Mutational analysis of an antibody Fv designed against a HicA family toxin

The starting design was an antibody Fv directed at a bacterial addiction module toxin of the HicA family.

Target sequence: MSPRLRRLSGREVVRALGSFGFVVISIRGSHARMRRVLPEGSEQNLTIPLHRELDVGTLAAIYRQASQFVPPEQLKPIFYHR

Starting design: VH: QVQLVQSGAEVKKPGASVKVSCKASGYTFTFYAMEWVRQAPRQGLEWMGEIVIYENIIRLNQKFKDRVTMTRDTSTSTVYMELSSLRSEDTAVYYCARKTNGWLLDYWGQGTLVTVSS VL: DIVMTQTPLSLSVTPGQPASISCRSSQSVLGAFDVTFLYWYLHKPGQPPQLLIYEGSDRYSGVPDRFSGSGSGTDFTLKISRVEAEDVGVYYCMQDFSDNNTFGGGTKVEIK

Here is the predicted structure of the unmutated complex.
């Protein structure tokens, strides 16, 4: 029922989200702000903690935020084990 | 312009402690981590640990974890590394280095020579 | 700990000639999504170390393109296409994959 979240660093999450067109535009504290611009010009933003290992609550929150912009079927293999 | 300025050289006896400071300027101190790397005479570089400034999260080389303390003071933008129970093999130049979001050590302090001799 | 083994221990190079430095890790330093936790640093005499290469092959800002990194997983190479006098120093590979960062033993590059 509850698939297991992968153990990921912030750097690894940033790389994975880059595959969907998000780029890092600024860093504040230990957080990267990532942005994707759609063809019609609207902006989609995410904030990713850059910790060496992200806790399960943080990963789940990133997954939920990203699923507003990226289909969950594309995100699940990134964030969850089989 | 980013600067990391370390405290001056120290001479210590075995069993003592040393506390090296690293004062940062030219950037927002809390946005980055700081690492410590040392080099003993005629030896290579050795990683000692890091402190993530904003969260105060510390990661230490297991070799040193019982002897090393890392702290920071956000009001003065300064990181400290304290090494206790000094031995002659702790004689080295100690560097602080700023760590970016990509985990790059992009700016380094000038180094602090710590000499441990009886 | 991941042991980083560099070869050779030293190089003596005629100016303008190429140099090649090998770094092997005892375990893979490849993370998720092809993130490679492999770096090259140069420690010139009288200066603090400086970053040359990150991600195994990406040049840091301001690093001349005569420096190139390549390799995968456990086997990495730094090449200098034409060594200049300013390239003298000790070159270190480093991994930041494990909980304990480790440097290679260093490769000293000198001019003949």

All structures and effects on binding came from a prediction model, and should be read as plausible estimates rather than measurements. Numbering is sequential along each chain; binder residues are marked VH or VL, and unmarked residues belong to the target.

CDR-L1 lay against the target helix carrying Arg11, Glu12 and Arg15, whose arginines formed salt bridges with VL Glu55. CDR-L3 held the loop residue Arg52 through backbone hydrogen bonds and a salt bridge from VL Asp96, although the positively charged VH Arg59 and VH Lys99 were also close to it. The VH loops reached Ile27, Arg28, Ser30 and Leu50. Each variant was compared with the parent, the best design up to that point.

1. VH threonine 30 was mutated to serine, and VL phenylalanine 37 to valine. The threonine had grazed Gly29, while the phenylalanine had rested on Arg11 and Glu12. The pair was expected to reduce affinity and was set aside. No reliable binding pose emerged, so a need for the larger ring at VL 37 could only be conjectured.

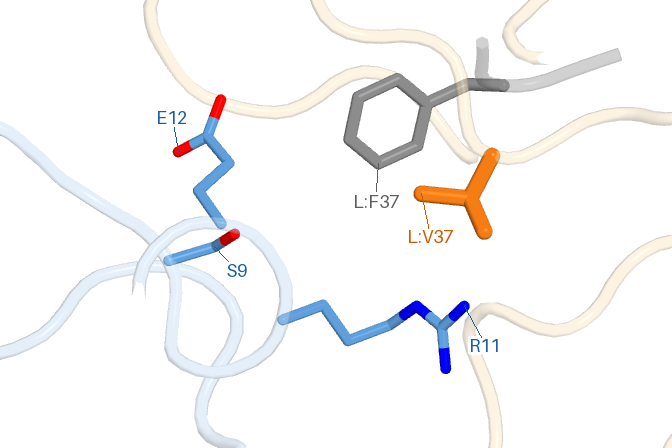
VL phenylalanine 37 to valine near Ser9, Arg11 and Glu12, with the old side chain gray, the new one orange and target residues blue. Dashes in these pictures mark polar contacts in a single prediction; some don't hold up in repeat predictions, and the text doesn't count them.

2. VH asparagine 101, which contacted Ile27 and Leu50, became lysine, and VL tyrosine 39, hydrogen bonded to Arg11, became glutamate. Predicted affinity was essentially unchanged, and the parent stayed. The lysine still met Ile27, but the glutamate hardly reached Arg11, so the opposite charges yielded no salt bridge.

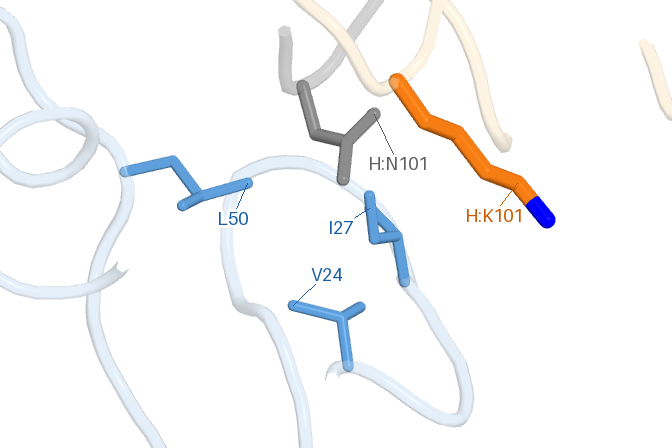
VH asparagine 101 to lysine, with Val24, Ile27 and Leu50.

3. In CDR-H3, VH asparagine 101 was changed to tryptophan and VH tryptophan 103 to glycine. The former had touched Ile27 and Leu50, the latter Ser9, Arg11 and Arg52. This combination was expected to reduce affinity and was dropped. The complex could not be modelled with confidence, leaving no contacts to explain the result.

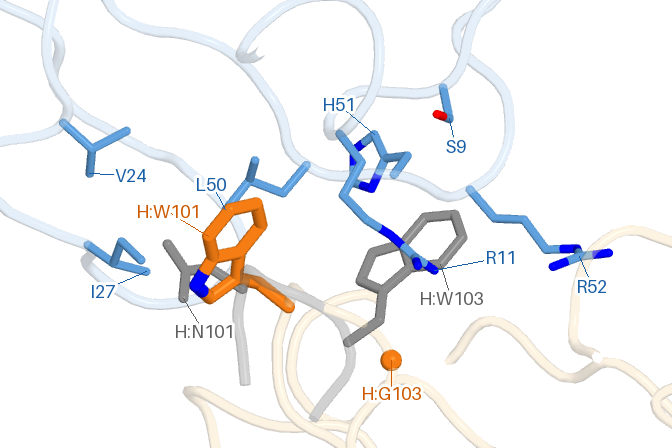
VH asparagine 101 to tryptophan and VH tryptophan 103 to glycine, near Arg11, Ile27, Leu50 and Arg52.

4. VL phenylalanine 37, lying against Arg11 and Glu12, was mutated to tyrosine, and VL aspartate 99, at the fringe of Arg52, to alanine. The mutations were expected to enhance affinity greatly, and the variant became the parent. The tyrosine stayed on Arg11 and hydrogen bonded to Ser9 and Glu12, while the alanine remained peripheral. The added hydroxyl offered a plausible explanation, although it was not tested alone.

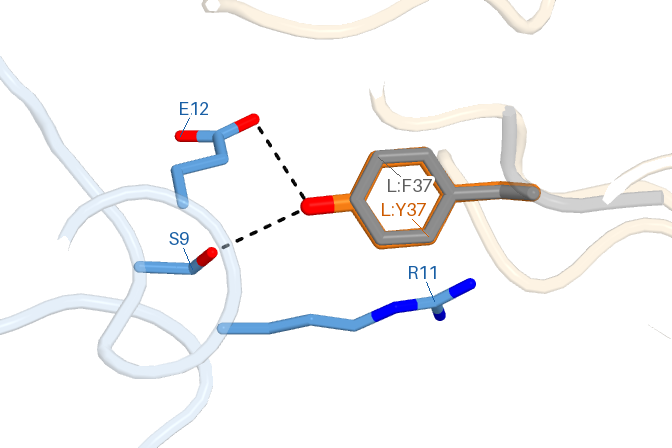
VL phenylalanine 37 to tyrosine, with Ser9, Arg11 and Glu12.

5. This variant combined VH arginine 59 to tyrosine, VL phenylalanine 33 to alanine and VL valine 35 to leucine. The arginine had abutted Arg52, the phenylalanine had covered Leu8, Glu12, Arg15, Ala16 and Ile78, and the valine had touched Arg11, Glu12 and Arg15. A large reduction in affinity was expected, so the parent was retained. The leucine kept the valine's partners and the tyrosine skimmed His51, but the alanine reached only Arg15 and Ala16. Lost hydrophobic burial, along with loss of the VL Glu55 salt bridge to Arg11, probably outweighed new bonds to Arg52 elsewhere.

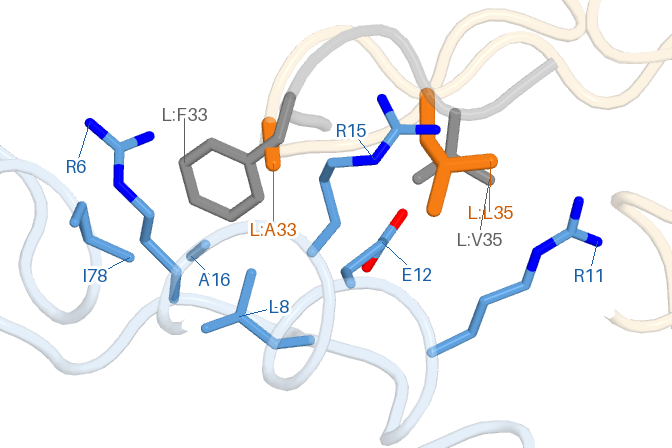
VL phenylalanine 33 to alanine and VL valine 35 to leucine, near Leu8, Glu12, Arg15, Ala16 and Ile78.

6. VH phenylalanine 31 was changed to aspartate, VH asparagine 101 to tryptophan and VH glycine 102 to leucine. The first had touched Arg28, the second Ile27, and the glycine nothing consistently. Together they were expected to enhance affinity substantially, and all were carried forward. The tryptophan spread across Val14, Val24, Ile27 and Leu50, the aspartate hydrogen bonded to the Gly29 backbone, and the leucine's backbone bonded to Arg11. Both the covering of an aliphatic patch and the new polar contacts may have contributed.

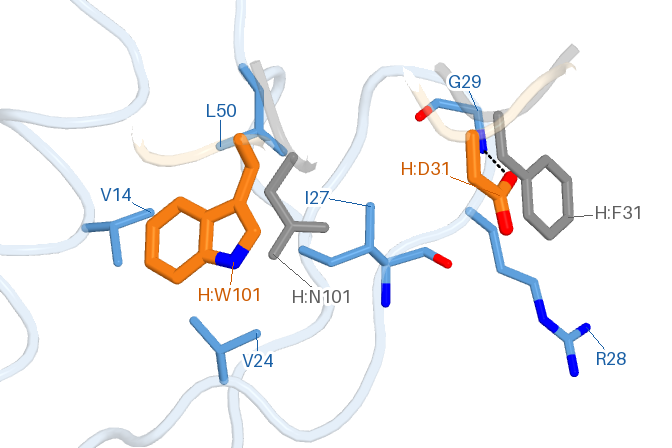
VH asparagine 101 to tryptophan and VH phenylalanine 31 to aspartate, near Val14, Val24, Ile27, Gly29 and Leu50.

7. VH tryptophan 103 was mutated to glycine, VL alanine 32 to histidine and VL alanine 99 back to aspartate. The tryptophan had leaned on Arg11 and Arg52, VL Ala32 had touched Glu12 and bonded to it through the backbone, and VL Ala99 had lacked a stable partner. The set was expected to enhance affinity and gave the next parent. The histidine added contact with Leu8 and a hydrogen bond to the Arg7 backbone, whereas the glycine and aspartate were marginal. VH Trp101 now reached Arg11, perhaps compensating for the removed ring.

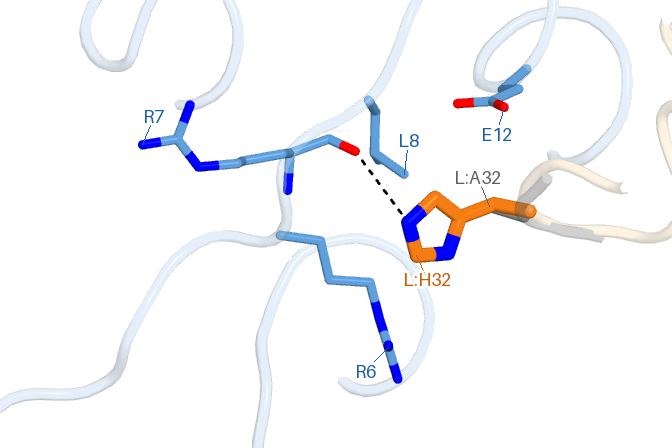
VL alanine 32 to histidine, with Arg6, Arg7, Leu8 and Glu12.

8. VH aspartate 31, which touched Arg28 and bonded to the Gly29 backbone, became valine, and VL valine 35, seated against Arg11, Glu12 and Arg15, became threonine. These mutations were expected to reduce affinity sharply and were not kept. The new valine met only Ile27, and the threonine lost Arg15. The missing hydrogen bond, a polar group in a packing position, or both may have been responsible.

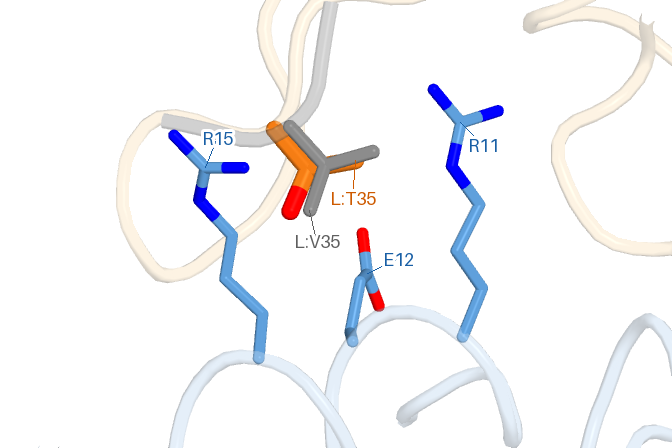
VL valine 35 to threonine, with Arg11, Glu12 and Arg15.

9. VH tyrosine 54 was changed to aspartate, VH leucine 102 to glutamine and VL histidine 32 to alanine. The tyrosine had contacted Gly29, the leucine Arg11, and the histidine Arg7, Leu8 and Glu12. Little change in affinity was expected, and the parent stood. The glutamine preserved the backbone bond to Arg11, and a new bond from the aspartate to the Ser30 backbone may have offset the alanine's loss of Arg7 and Leu8.

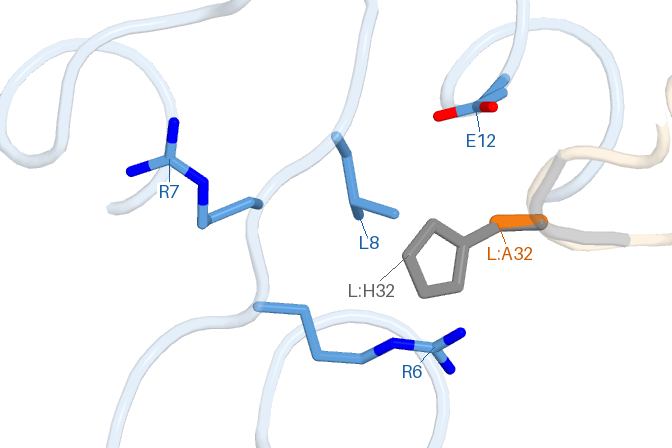
VL histidine 32 to alanine, with Arg6, Arg7, Leu8 and Glu12.

10. The next mutations were VH glutamate 50 to glutamine, VH tyrosine 54 to threonine and VL aspartate 99 to asparagine. Both acids had bordered Arg52, and the tyrosine had rested on Gly29. Affinity was expected to be reduced, and the variant was discarded. The threonine kept Gly29, the glutamine had no lasting contact, and the asparagine hydrogen bonded to Arg52. Removing negative charge near that arginine possibly cost more than the bond returned.

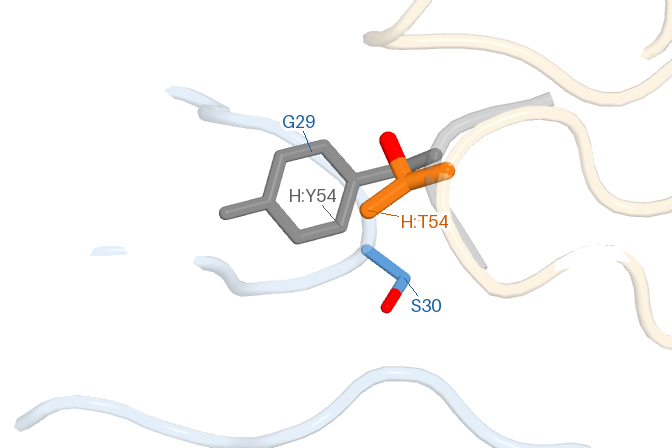
VH tyrosine 54 to threonine, with Gly29 and Ser30.

11. VH tyrosine 54 to aspartate and VL histidine 32 to alanine recurred, now with VL threonine 36 to isoleucine. The tyrosine had met Gly29, the histidine Arg7, Leu8 and Glu12, and the threonine only the edge of Arg11. Expected affinity remained level with that of the parent, which was kept. The isoleucine stayed peripheral. The aspartate's bond to the Ser30 backbone and added packing of VL Phe33 against Arg6 and Arg15 may have balanced the lost histidine contacts.

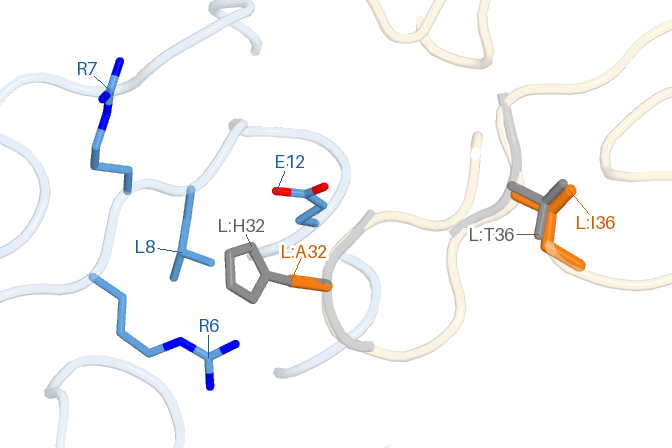
VL histidine 32 to alanine and VL threonine 36 to isoleucine, with Arg6, Arg7, Leu8 and Glu12.

12. VL histidine 32, in contact with Arg7, Leu8 and Glu12, became tyrosine, and VL serine 98, whose backbone bonded to Arg52, became aspartate. The predicted effect on affinity was neutral, and neither was adopted. The tyrosine traded the Arg7 bond for contact with Arg6. The aspartate made the same backbone bond as the serine, suggesting that its side chain mattered little.

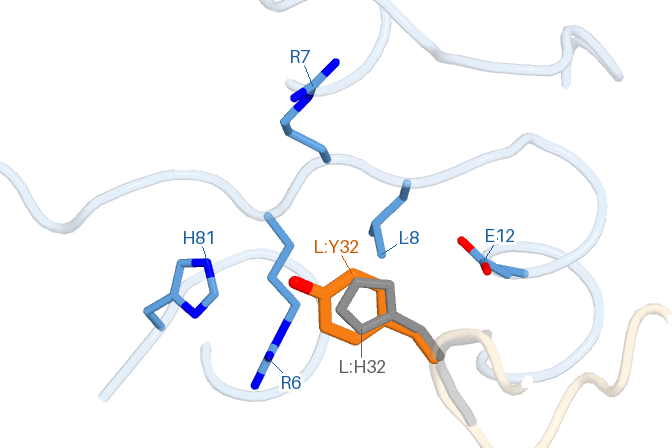
VL histidine 32 to tyrosine, with Arg6, Arg7, Leu8, Glu12 and His81.

13. VH glutamate 55 was mutated to aspartate and VL aspartate 96 to proline. The former had engaged Ser30 and His51, and the latter had formed a salt bridge with Arg52. The pair was expected to reduce affinity, leaving the parent in place. VH Asp55 hydrogen bonded to Ser30 and His51, and the proline kept the backbone bond to Arg52, so the lost salt bridge was a likely, though unisolated, cause.

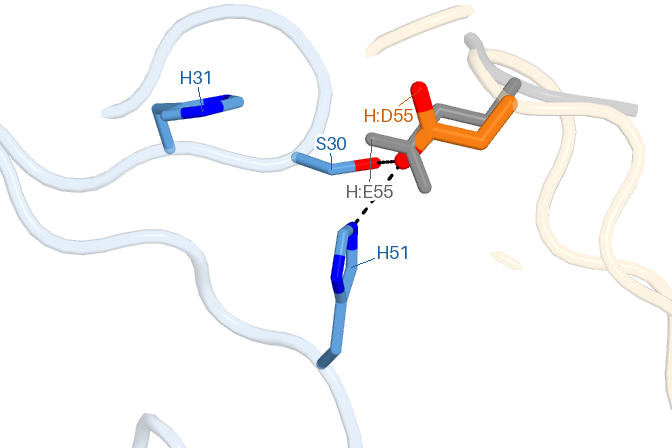
VH glutamate 55 to aspartate, with Ser30, His31 and His51.

14. VH aspartate 31 was returned to phenylalanine, alongside VH glutamate 55 to aspartate and VH tryptophan 101 to tyrosine. The original acids had bonded to Gly29 and His51 respectively, and the tryptophan had spanned Arg11, Val14, Val24, Ile27 and Leu50. Reduced affinity was expected, and the variant was not retained. Both bonds disappeared, although the phenylalanine lay along Ile27 to Gly29 and VH Asp55 bonded to Ser30. The tyrosine covered only Ile27 and Leu50, so polar and hydrophobic losses probably combined.

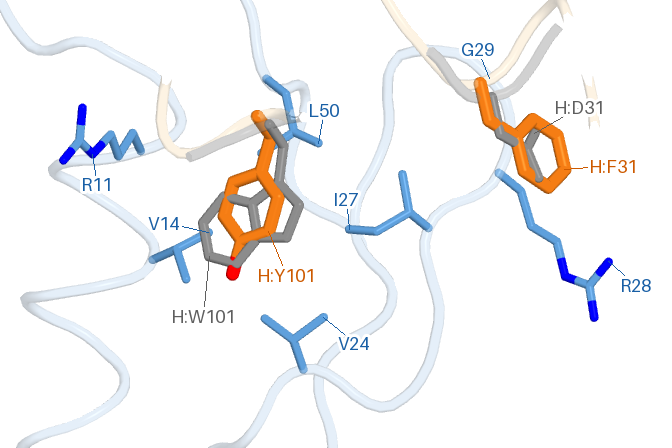
VH tryptophan 101 to tyrosine and VH aspartate 31 to phenylalanine, near Val14, Val24, Ile27, Gly29 and Leu50.

15. VH leucine 102 was changed to phenylalanine, VL tyrosine 37 to aspartate and VL aspartate 96 to phenylalanine. The leucine had contacted Arg11, the tyrosine Ser9, Arg11 and Glu12, and the aspartate Arg52. These mutations were expected to reduce affinity severely and were rejected. No dependable pose was obtained, but placing an acid near Glu12 while removing one from Arg52 was plausibly unfavorable.

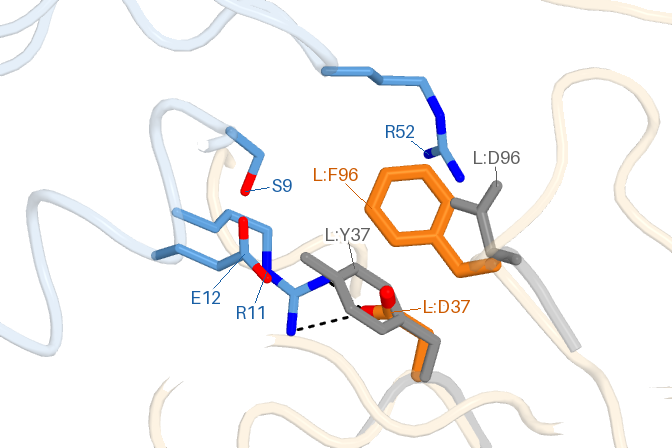
VL tyrosine 37 to aspartate and VL aspartate 96 to phenylalanine, with Ser9, Arg11, Glu12 and Arg52.

16. VH glutamate 50 was mutated to glutamine, VL tyrosine 37 to phenylalanine and VL tyrosine 39 to methionine. The glutamate had brushed Arg52, while VL Tyr37 had bonded to Ser9 and Glu12, and VL Tyr39 to Arg11. The combination was expected to reduce affinity greatly, and the parent remained. The phenylalanine still packed against the helix, but the glutamine and methionine made no stable contact. Loss of the tyrosines' hydrogen bonds probably outweighed a new salt bridge from VL Asp99 to Arg52.

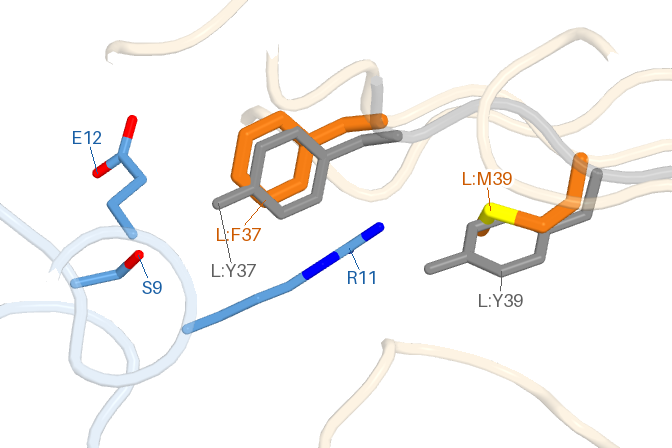
VL tyrosine 37 to phenylalanine and VL tyrosine 39 to methionine, with Ser9, Arg11 and Glu12.

The best design overall was variant 7, which had a confidently modelled interface. It differed from the start by VH Asp31, VH Trp101, VH Leu102, VH Gly103, VL His32 and VL Tyr37, which together were expected to enhance affinity greatly.

Final design: VH: QVQLVQSGAEVKKPGASVKVSCKASGYTFTDYAMEWVRQAPRQGLEWMGEIVIYENIIRLNQKFKDRVTMTRDTSTSTVYMELSSLRSEDTAVYYCARKTWLGLLDYWGQGTLVTVSS VL: DIVMTQTPLSLSVTPGQPASISCRSSQSVLGHFDVTYLYWYLHKPGQPPQLLIYEGSDRYSGVPDRFSGSGSGTDFTLKISRVEAEDVGVYYCMQDFSDNNTFGGGTKVEIK

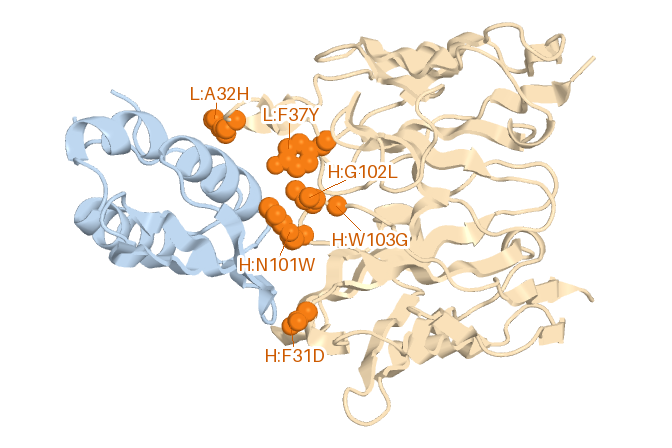
The final complex, with the target pale blue, the binder pale orange and side chains differing from the start as orange spheres.

Along the target helix and its neighboring loop, the predictions favored tyrosines at VL 37 and VL 39 to bond with Ser9, Arg11 and Glu12, a large hydrophobic ring at VL 33, and valine at VL 35. Across the aliphatic patch around Ile27 they favored tryptophan at VH 101, with aspartate at VH 31 bonding to the nearby Gly29 backbone. Acids suited the target's arginines, with VL Asp96 facing Arg52 and the unvaried VL Glu55 facing Arg11 and Arg15. VL 32 and VL 98, whose backbone bonds survived substitution, appeared more tolerant. Because mutations always came in groups, these preferences remained inferences, but the predictions weighed against shrinking the rings at VL 33 and VH 101, removing the hydroxyls at VL 37 and VL 39, and neutralizing the acids around Arg52.